The target is a bacterial GDP-mannose pyrophosphatase: MSISRWKKIKSREYHKNPFWTYKIDDFIIPSTGFKGVYYYVHTTGSSMIIPVTENNTLLLVKQYRYLNKKFSLEFPCGGVKEGATPEDTALLELREETGYSAESLENVGKFCPFNGVTDEYCHVYLAQKLVKSPKRRMILRRFLFMN

The starting design is a 94-residue minibinder: GEVVEINLDNFDPEEYKEELDEYQQVIILLIRYAKKDPSFSPKQISASLNLVTLLVQSGIDPKKIKDLIKSMEDGGLSAKEVILELIEFLAENS

Structure prediction before any mutation:
């Protein structure tokens, strides 16, 4: 017996904030006619960067995690904004969080961080040949002084 | 952000248990594995991360996952074998 794909009948927003949308879908399983409701968190995805130096080290960033009330060492990572690509997001987040760009950036795949709750894919990039690069705030400040 | 460098050659998860969560420790072990073994290429990192995520979400102790990854690295398993072992471990423990 083959696995039947479920079909979305309609979708509605329950709540939206700057980071995610809480959505509710009505769906049908065509093989049985079963109709159900699925509650989930919608995002536009994220990019995670694995920055590897020529000395065989990884660059991680220290983050405060409010929900856990502690600091955590994590790979650079950020949400893909509407209109952006995962690749551009990876380069942006790497620069903003570490002050480096990469001359080699390879998409090594993607994974679902919480597949039963969110439709998010986290796009994973291997960054090599790291080069020091001005952070986004410095680039923006330079633009503001160009009158 | 403060940037911290972690040396892959001598990484010991126990030295970072207060600073790295268990999931981040697993990711670092997978990266080390991928750099040591040409048959376990970087492209398999994301497939392995997806399976590890499922294991953690199923309530499996991250220590067991770390031990499994170290054992597979020591045994020189290929990327296909690693993925199959993770799938089997998920089936046996969920």
């Amino acid at each position: 017996m083959s696995i039947s794909r479920w079909k979305k009948i309609k979708s509605r927003e329950y709540h939206k904030n700057p980071f995610w949308t809480y959505k509710i879908d009505d769906f049908i399983i065509p093989s049985t006619g079963f109709k159900g409701v699925y509650y989930y968190v919608h995002t536009t995805g994220s990019s995670m960067i694995i920055p590897v130096t020529e000395n065989n080290t990884l660059l991680l960033v220290k983050q405060y995690r409010y929900l856990n009330k502690k600091f955590s060492l994590e790979f650079p990572c950020g949400g893909v904004k509407e209109g952006a690509t995962p690749e551009d997001t990876a380069l942006l987040e790497l620069r903003e969080e570490t002050g480096y760009s990469a001359e080699s950036l390879e998409n090594v795949g993607k994974f679902c961080p919480f597949n039963g709750v969110t439709d998010e894919y986290c796009h994973v990039y291997l960054a090599q040949k790291l080069v020091k690069s001005p952070k986004r705030r410095m680039i923006l400040r330079r633009f503001l002084f160009m009158n | 952000g403060e940037v911290v460098e972690i040396n892959l050659d001598n990484f010991d998860p126990e030295e970072y248990k207060e600073e790295l969560d268990e999931y981040q420790q697993v990711i670092i072990l997978l990266i080390r594995y991928a750099k040591k073994d040409p048959s376990f290429s970087p492209k398999q990192i994301s497939a392995s991360l997806n399976l590890v995520t499922l294991l953690v979400q199923s309530g499996i102790d991250p220590k067991k996952i770390k031990d499994l990854i170290k054992s597979m690295e020591d045994g020189g398993l290929s990327a296909k074998e690693v993925i199959l072992e993770l799938i089997e471990f998920l089936a046996e423990n969920s």

The site lay mostly along the target's β-strands. The binder's first strand paired with them through backbone hydrogen bonds to L58 and L60, and the loop that followed crossed target L73. The binder's first helix rested against target I50, L58 and F75, while its second ran along V108 to F111. Every structure and outcome here was computed, and none was measured in an assay.

Trial 1 made the swaps E19F+L49M. Binder E19, in the loop, lay against target L73 and shared a backbone hydrogen bond with it; L49, in the second helix, only grazed target V124. Placed in the starting design, the pair shifted predicted binding unfavorably. F19 kept its hold on L73 and reached K62 and F71, and M49 settled against V124. The added contacts did not explain the loss, and both swaps were dropped.

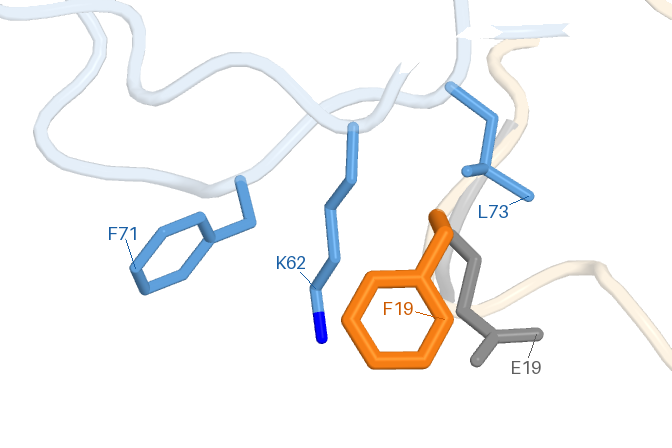
Binder swap E19F near target K62, F71 and L73, with the old side chain gray, the new one orange and target residues blue. Here and below, any dashes link polar atoms that lie close in one sampled model; the text goes by what most predictions agree on, which may be fewer bonds.

Trial 2 tried E19L+K35R, changing the same glutamate along with binder K35, a first-helix residue that brushed target V52 and N56. The predicted association was favored over the starting design, and this became the working design. L19 nestled against F71 and L73, while R35 leaned on V52 and hydrogen-bonded to N56. Leucine probably suited that nonpolar patch, and arginine offered more reach and more hydrogen-bond donors than lysine, though the credit could not be divided.

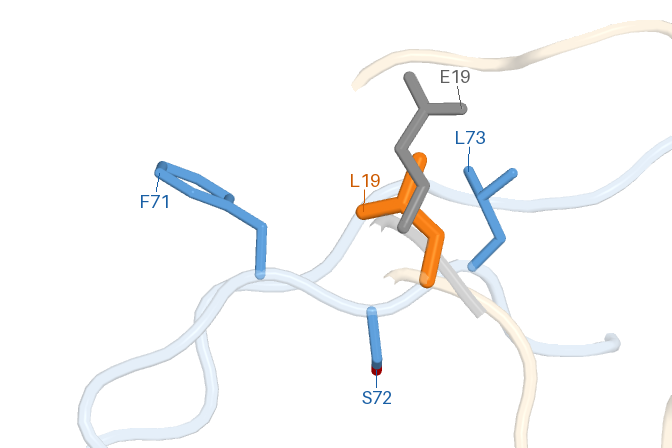
Binder swap E19L beside target F71, S72 and L73.

Trial 3 was L8I+R35W. Binder L8, just past the strand, touched target N56 and L58 and bonded to the N56 backbone; R35 held V52 and N56. Modelled binding went down against the working design. I8 preserved the old contacts and added T57, while W35 kept V52 and reached L126 but gave up the hydrogen bond to N56. Losing that polar link was one plausible cost.

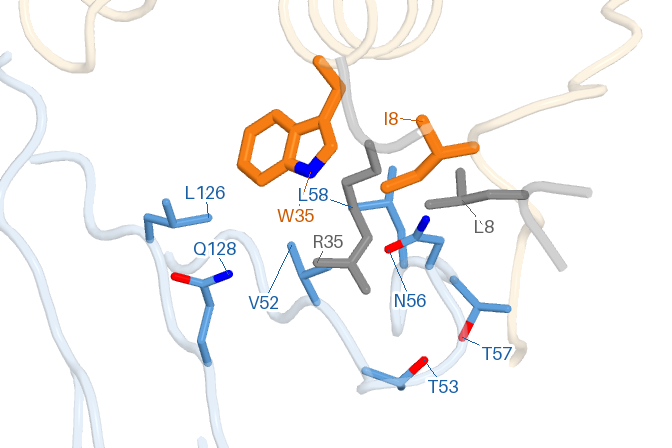
Binder swaps L8I+R35W among target V52, T53, N56, T57, L58, L126 and Q128.

Trial 4 paired L20H+R35S, replacing a binder loop leucine that rested on target L73 and the arginine at V52 and N56. With these in place, predicted binding fell steeply. H20 only skimmed S72 and L73, and S35 scarcely reached N56. Serine was probably too short to stand in for arginine, and histidine too polar to cover L73 as leucine had.

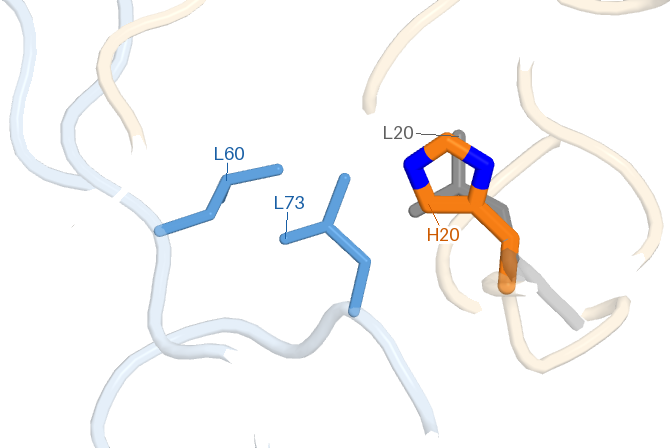
Binder swap L20H near target L60 and L73.

Trial 5 introduced L8V+L49E. Binder L8 sat against target N56 and L58, and L49 now lay on V108 and L126. I'd call the pair a heavy loser for predicted binding. V8 retained the leucine's contacts, but E49 left both of its partners and merely brushed V124. Glutamate was the likelier culprit, since a charge pays dearly for giving up water among hydrocarbon side chains.

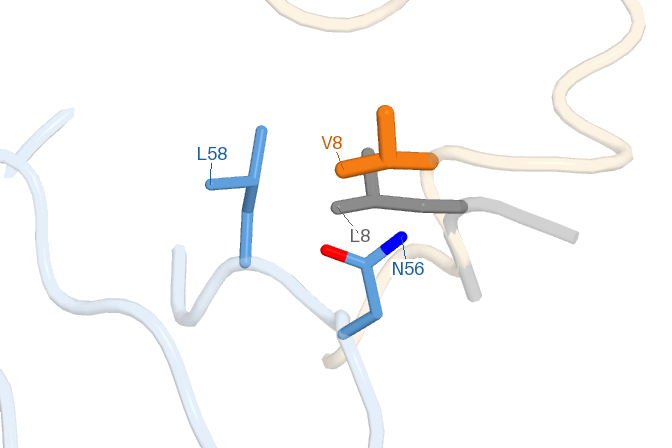
Binder swap L8V beside target N56 and L58.

Trial 6 brought in L20Y+T53I. Binder L20 touched target L73, and T53, in the second helix, lay across G109, K110 and F111. The thing to know about this pair is that it strengthened the modelled interaction, so it was carried forward. Y20 rested against S72, and I53 covered G109, K110 and V124, probably a better match for that surface than threonine with its hydroxyl. The loop also rearranged: binder E18 took over the backbone bond to L73 from L19 and formed a salt bridge with target K62.

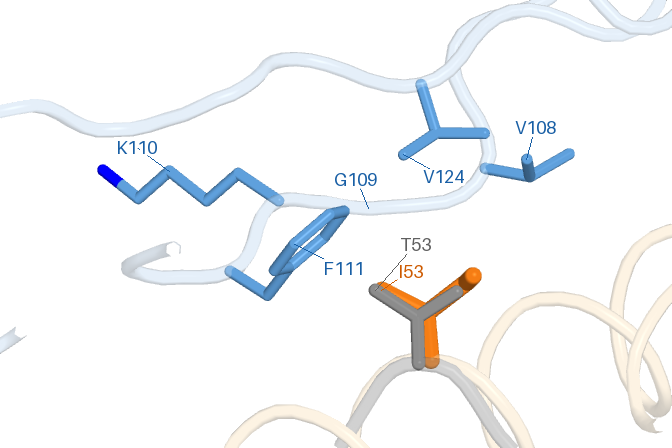
Binder swap T53I against target V108, G109, K110, F111 and V124.

Trial 7 combined Y23R+S46I+N50K+V56I. Binder Y23, in the first helix, had no steady partner. In the second helix, S46 hydrogen-bonded to target E106, N50 bonded to the V108 backbone, and V56 touched F111. Together the swaps shifted predicted binding favorably, and all joined the working design. K50 formed a salt bridge with E106 while lying along V108, I46 leaned on E106, and both R23 and I56 met F111. The new charge pair and fuller coverage of the aromatic ring may each have helped, but no swap was tested alone.

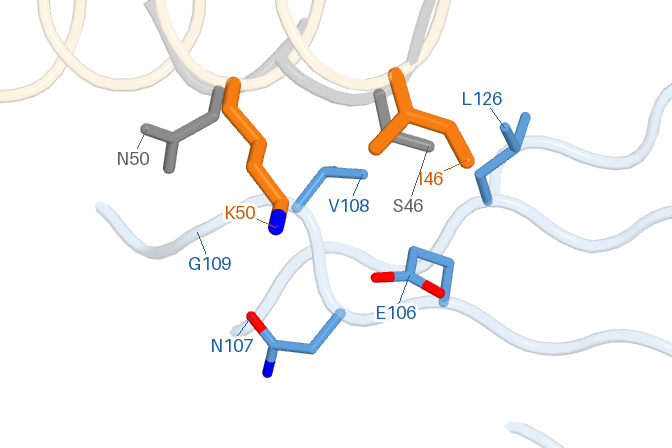
Binder swaps S46I+N50K near target E106, N107, V108, G109 and L126.

Trial 8 was N7D+Y20L. Binder N7, at the end of the strand, grazed target N56 and T57, and Y20 rested against S72. The predicted association was on par with the working design, which stayed unchanged. D7 remained peripheral. L20 returned to L73, L19 recovered its backbone bond, and E18 lost both that bond and its salt bridge. The loop seemed to have two comparable arrangements, hinting that I53 had mattered more than Y20 in trial 6.

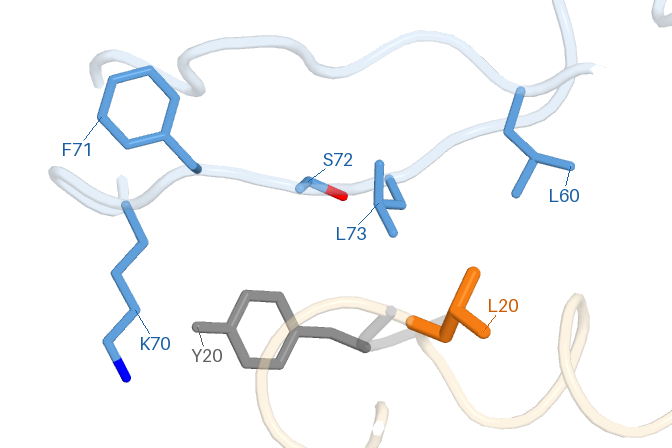
Binder swap Y20L near target L60, K70, F71, S72 and L73.

Trial 9 tested E18F+I46W. Binder E18 paired with target K62 and the L73 backbone, and I46 touched E106. Computed binding was far down on the working design. Yet F18 spread over F71, S72 and L73, with backbone bonds to the latter two, and W46 reached across E106, V108, L126 and Q128. The salt bridge was gone, as was binder L49's contact with L126. The bulky rings may have disturbed the fit, but the contacts alone did not explain so large a drop.

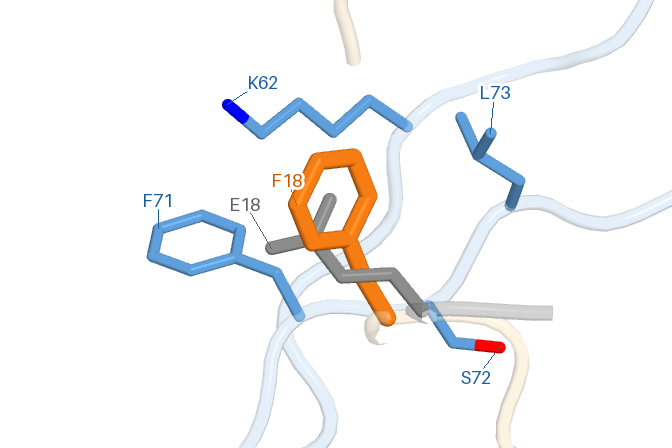
Binder swap E18F near target K62, F71, S72 and L73.

Trial 10 made E18L+I31R, changing that glutamate at K62 and L73 together with binder I31, a first-helix residue lightly touching target I50. With these in place, predicted binding fell sharply. The complex could not be modelled with confidence, so no new contacts could be read. Leucine could not pair with K62, and arginine may have pushed a charge into a hydrophobic spot, but both ideas remained conjecture.

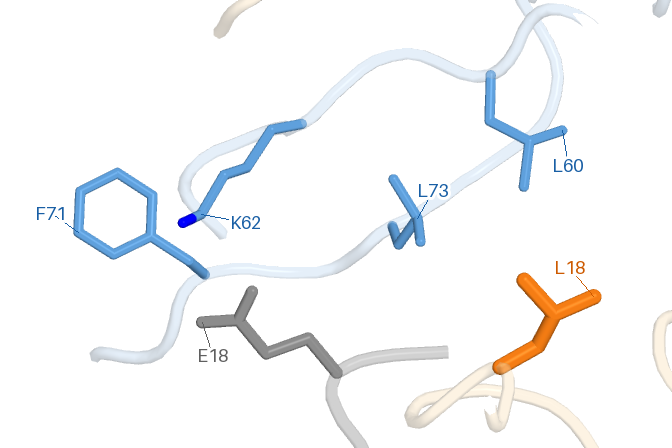
Binder swap E18L, with the variant laid onto the earlier design's pose, near target L60, K62, F71 and L73.

Trial 11 grouped D9E+Y16H+E18D+L49I. In the binder's loop, D9 hydrogen-bonded to target N56, Y16 touched L73, and E18 held K62 and L73; L49 lay on V108 and L126. I'd call the set neutral for predicted binding, and it was not kept. E9 and H16 only brushed their partners, D18 kept the backbone bond without the salt bridge, and I49 preserved leucine's contacts. As in trial 8, the bridge to K62 appeared dispensable.

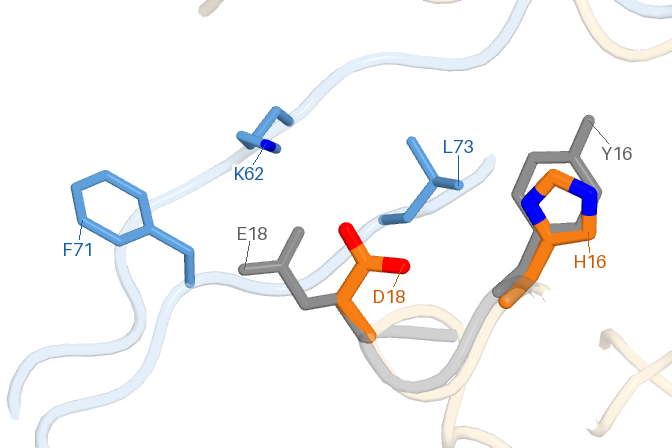
Binder swaps E18D+Y16H near target K62, F71 and L73.

Trial 12 was V4A+I53M. Binder V4, in the strand, bonded to the backbone of target L60 and touched L73, while I53 covered V108, G109, K110 and V124. The thing to know here is that the modelled interaction was left essentially alone, as was the working design. A4 lost L73 but kept the backbone bond, and M53 traded K110 for F111. Strand pairing probably mattered more than side-chain size at position 4, and methionine seemed an adequate hydrophobic substitute at 53.

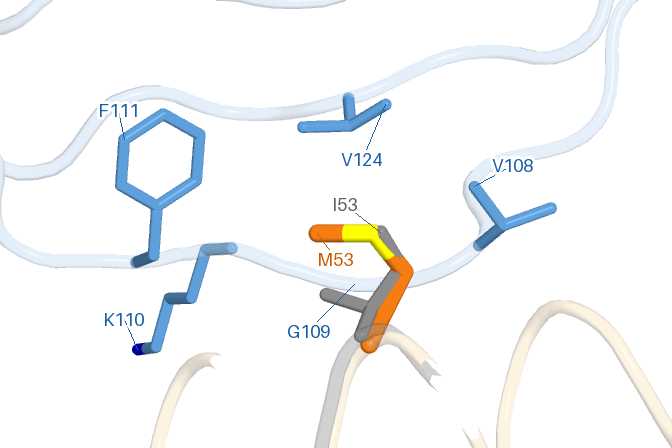
Binder swap I53M against target V108, G109, K110, F111 and V124.

Trial 13 tried L19M+I56F, at binder residues resting on target L73 and F111, respectively. The pair left predicted binding about where it was and was not adopted. M19 and F56 each kept the same partner, suggesting that both spots tolerated another nonpolar shape without rewarding it.

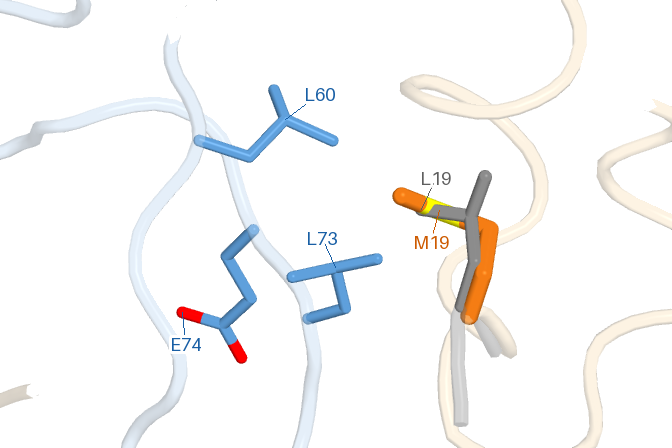
Binder swap L19M near target L60, L73 and E74.

Trial 14 combined E2K+E18K+R35K+L49F. Binder E2 bonded to the backbone of target K62, E18 held K62 and L73, R35 engaged V52 and N56, and L49 lay on V108 and L126. The predicted association was disfavored relative to the working design. K2 kept its backbone bond and F49 added I50, but K18 had no stable contact and K35 lost the hydrogen bond to N56. Repulsion between the new lysines and K62 may have compounded the weaker grip at position 35.

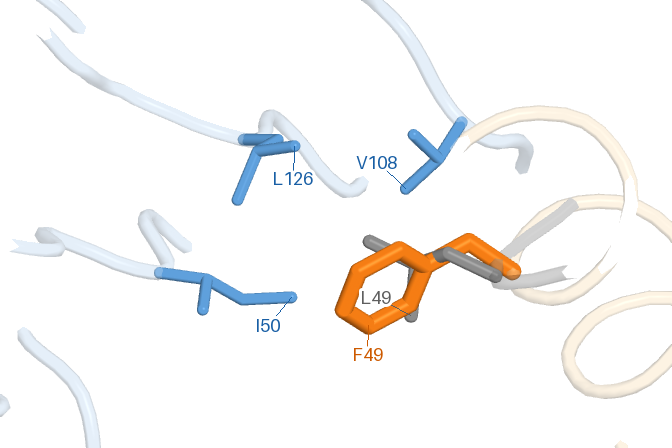
Binder swap L49F near target I50, V108 and L126.

Trial 15 made Y20A+R35H+I53D+Q57F. Binder Y20 touched target S72, R35 held V52 and N56, I53 covered V108 to K110 and V124, and Q57, in the second helix, met F111. Predicted binding was far down against the working design. The binder shifted on the target: A20 just grazed L73, and neither D53 nor F57 found a lasting partner, although H35 kept arginine's contacts. Aspartate on a largely nonpolar patch was a likely cause, echoing E49.

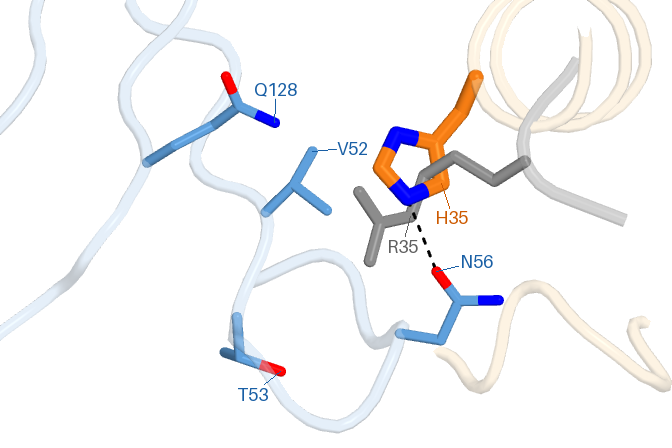
Binder swap R35H near target V52, T53, N56 and Q128.

Trial 16 paired Y20G+Q24W. Binder Y20 rested against target S72, while Q24, in the first helix, touched M48, E74 and F75 and hydrogen-bonded to the F75 backbone. With these in place, modelled binding fell a long way. G20 hardly met L73, and W24 reached M48, F75 and F111 but lost the hydrogen bond. Binder E18 also let go of K62 and L73, and R23 of F111. Glycine may have loosened the loop while tryptophan crowded out the arginine.

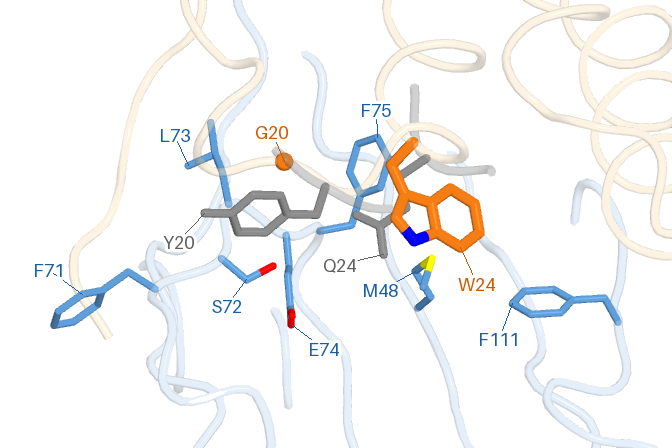
Binder swaps Q24W+Y20G near target M48, F71, S72, L73, E74, F75 and F111.

The best design overall came from trial 7 and carried E19L+L20Y+Y23R+K35R+S46I+N50K+T53I+V56I. Its predicted binding was far better than that of the starting design, and its interface was modelled with confidence.

Its sequence is: GEVVEINLDNFDPEEYKELYDERQQVIILLIRYARKDPSFSPKQIIASLKLVILLIQSGIDPKKIKDLIKSMEDGGLSAKEVILELIEFLAENS

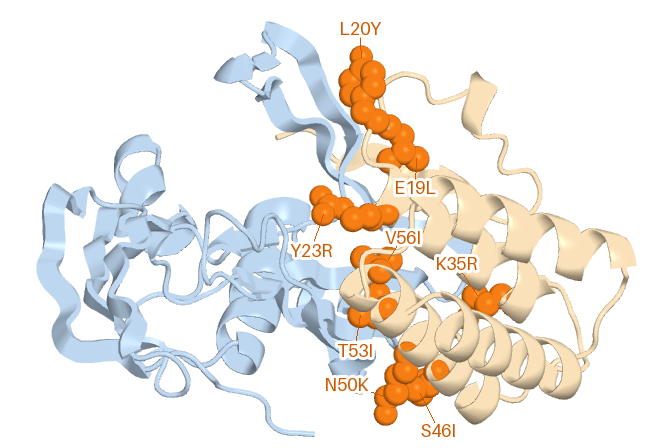
The whole final complex, with the target pale blue, the binder pale orange and side chains that differ from the start as orange spheres.

Since swaps always came in groups, the preferences at single positions are inferences. The predictions favor a binder that keeps backbone pairing from positions 2, 4, 6 and 8 to target K62, L60, L58 and N56. In the loop over target S72 and L73, they favor leucine or methionine at binder 19, tyrosine or leucine at 20, and an acidic residue at 18, even without a salt bridge. In the first helix, they favor glutamine at 24 bonding to the backbone of target F75, isoleucines at 27, 28 and 31, and arginine at 35 reaching target V52 and N56.

In the second helix, the predictions favor leucine or isoleucine at binder 49 against target V108 and L126, and isoleucine or methionine at 53 over G109 and V124. They also favor lysine at 50 with isoleucine at 46 beside target E106, and arginine at 23 with a nonpolar residue at 56 around F111. They disfavor charges at binder 31, 49 and 53, lysine or hydrophobic residues at 18, and glycine, alanine or histidine at 20. Tryptophan at 24, 35 or 46 also appeared only in designs predicted to bind less well, even though it reached new target residues each time.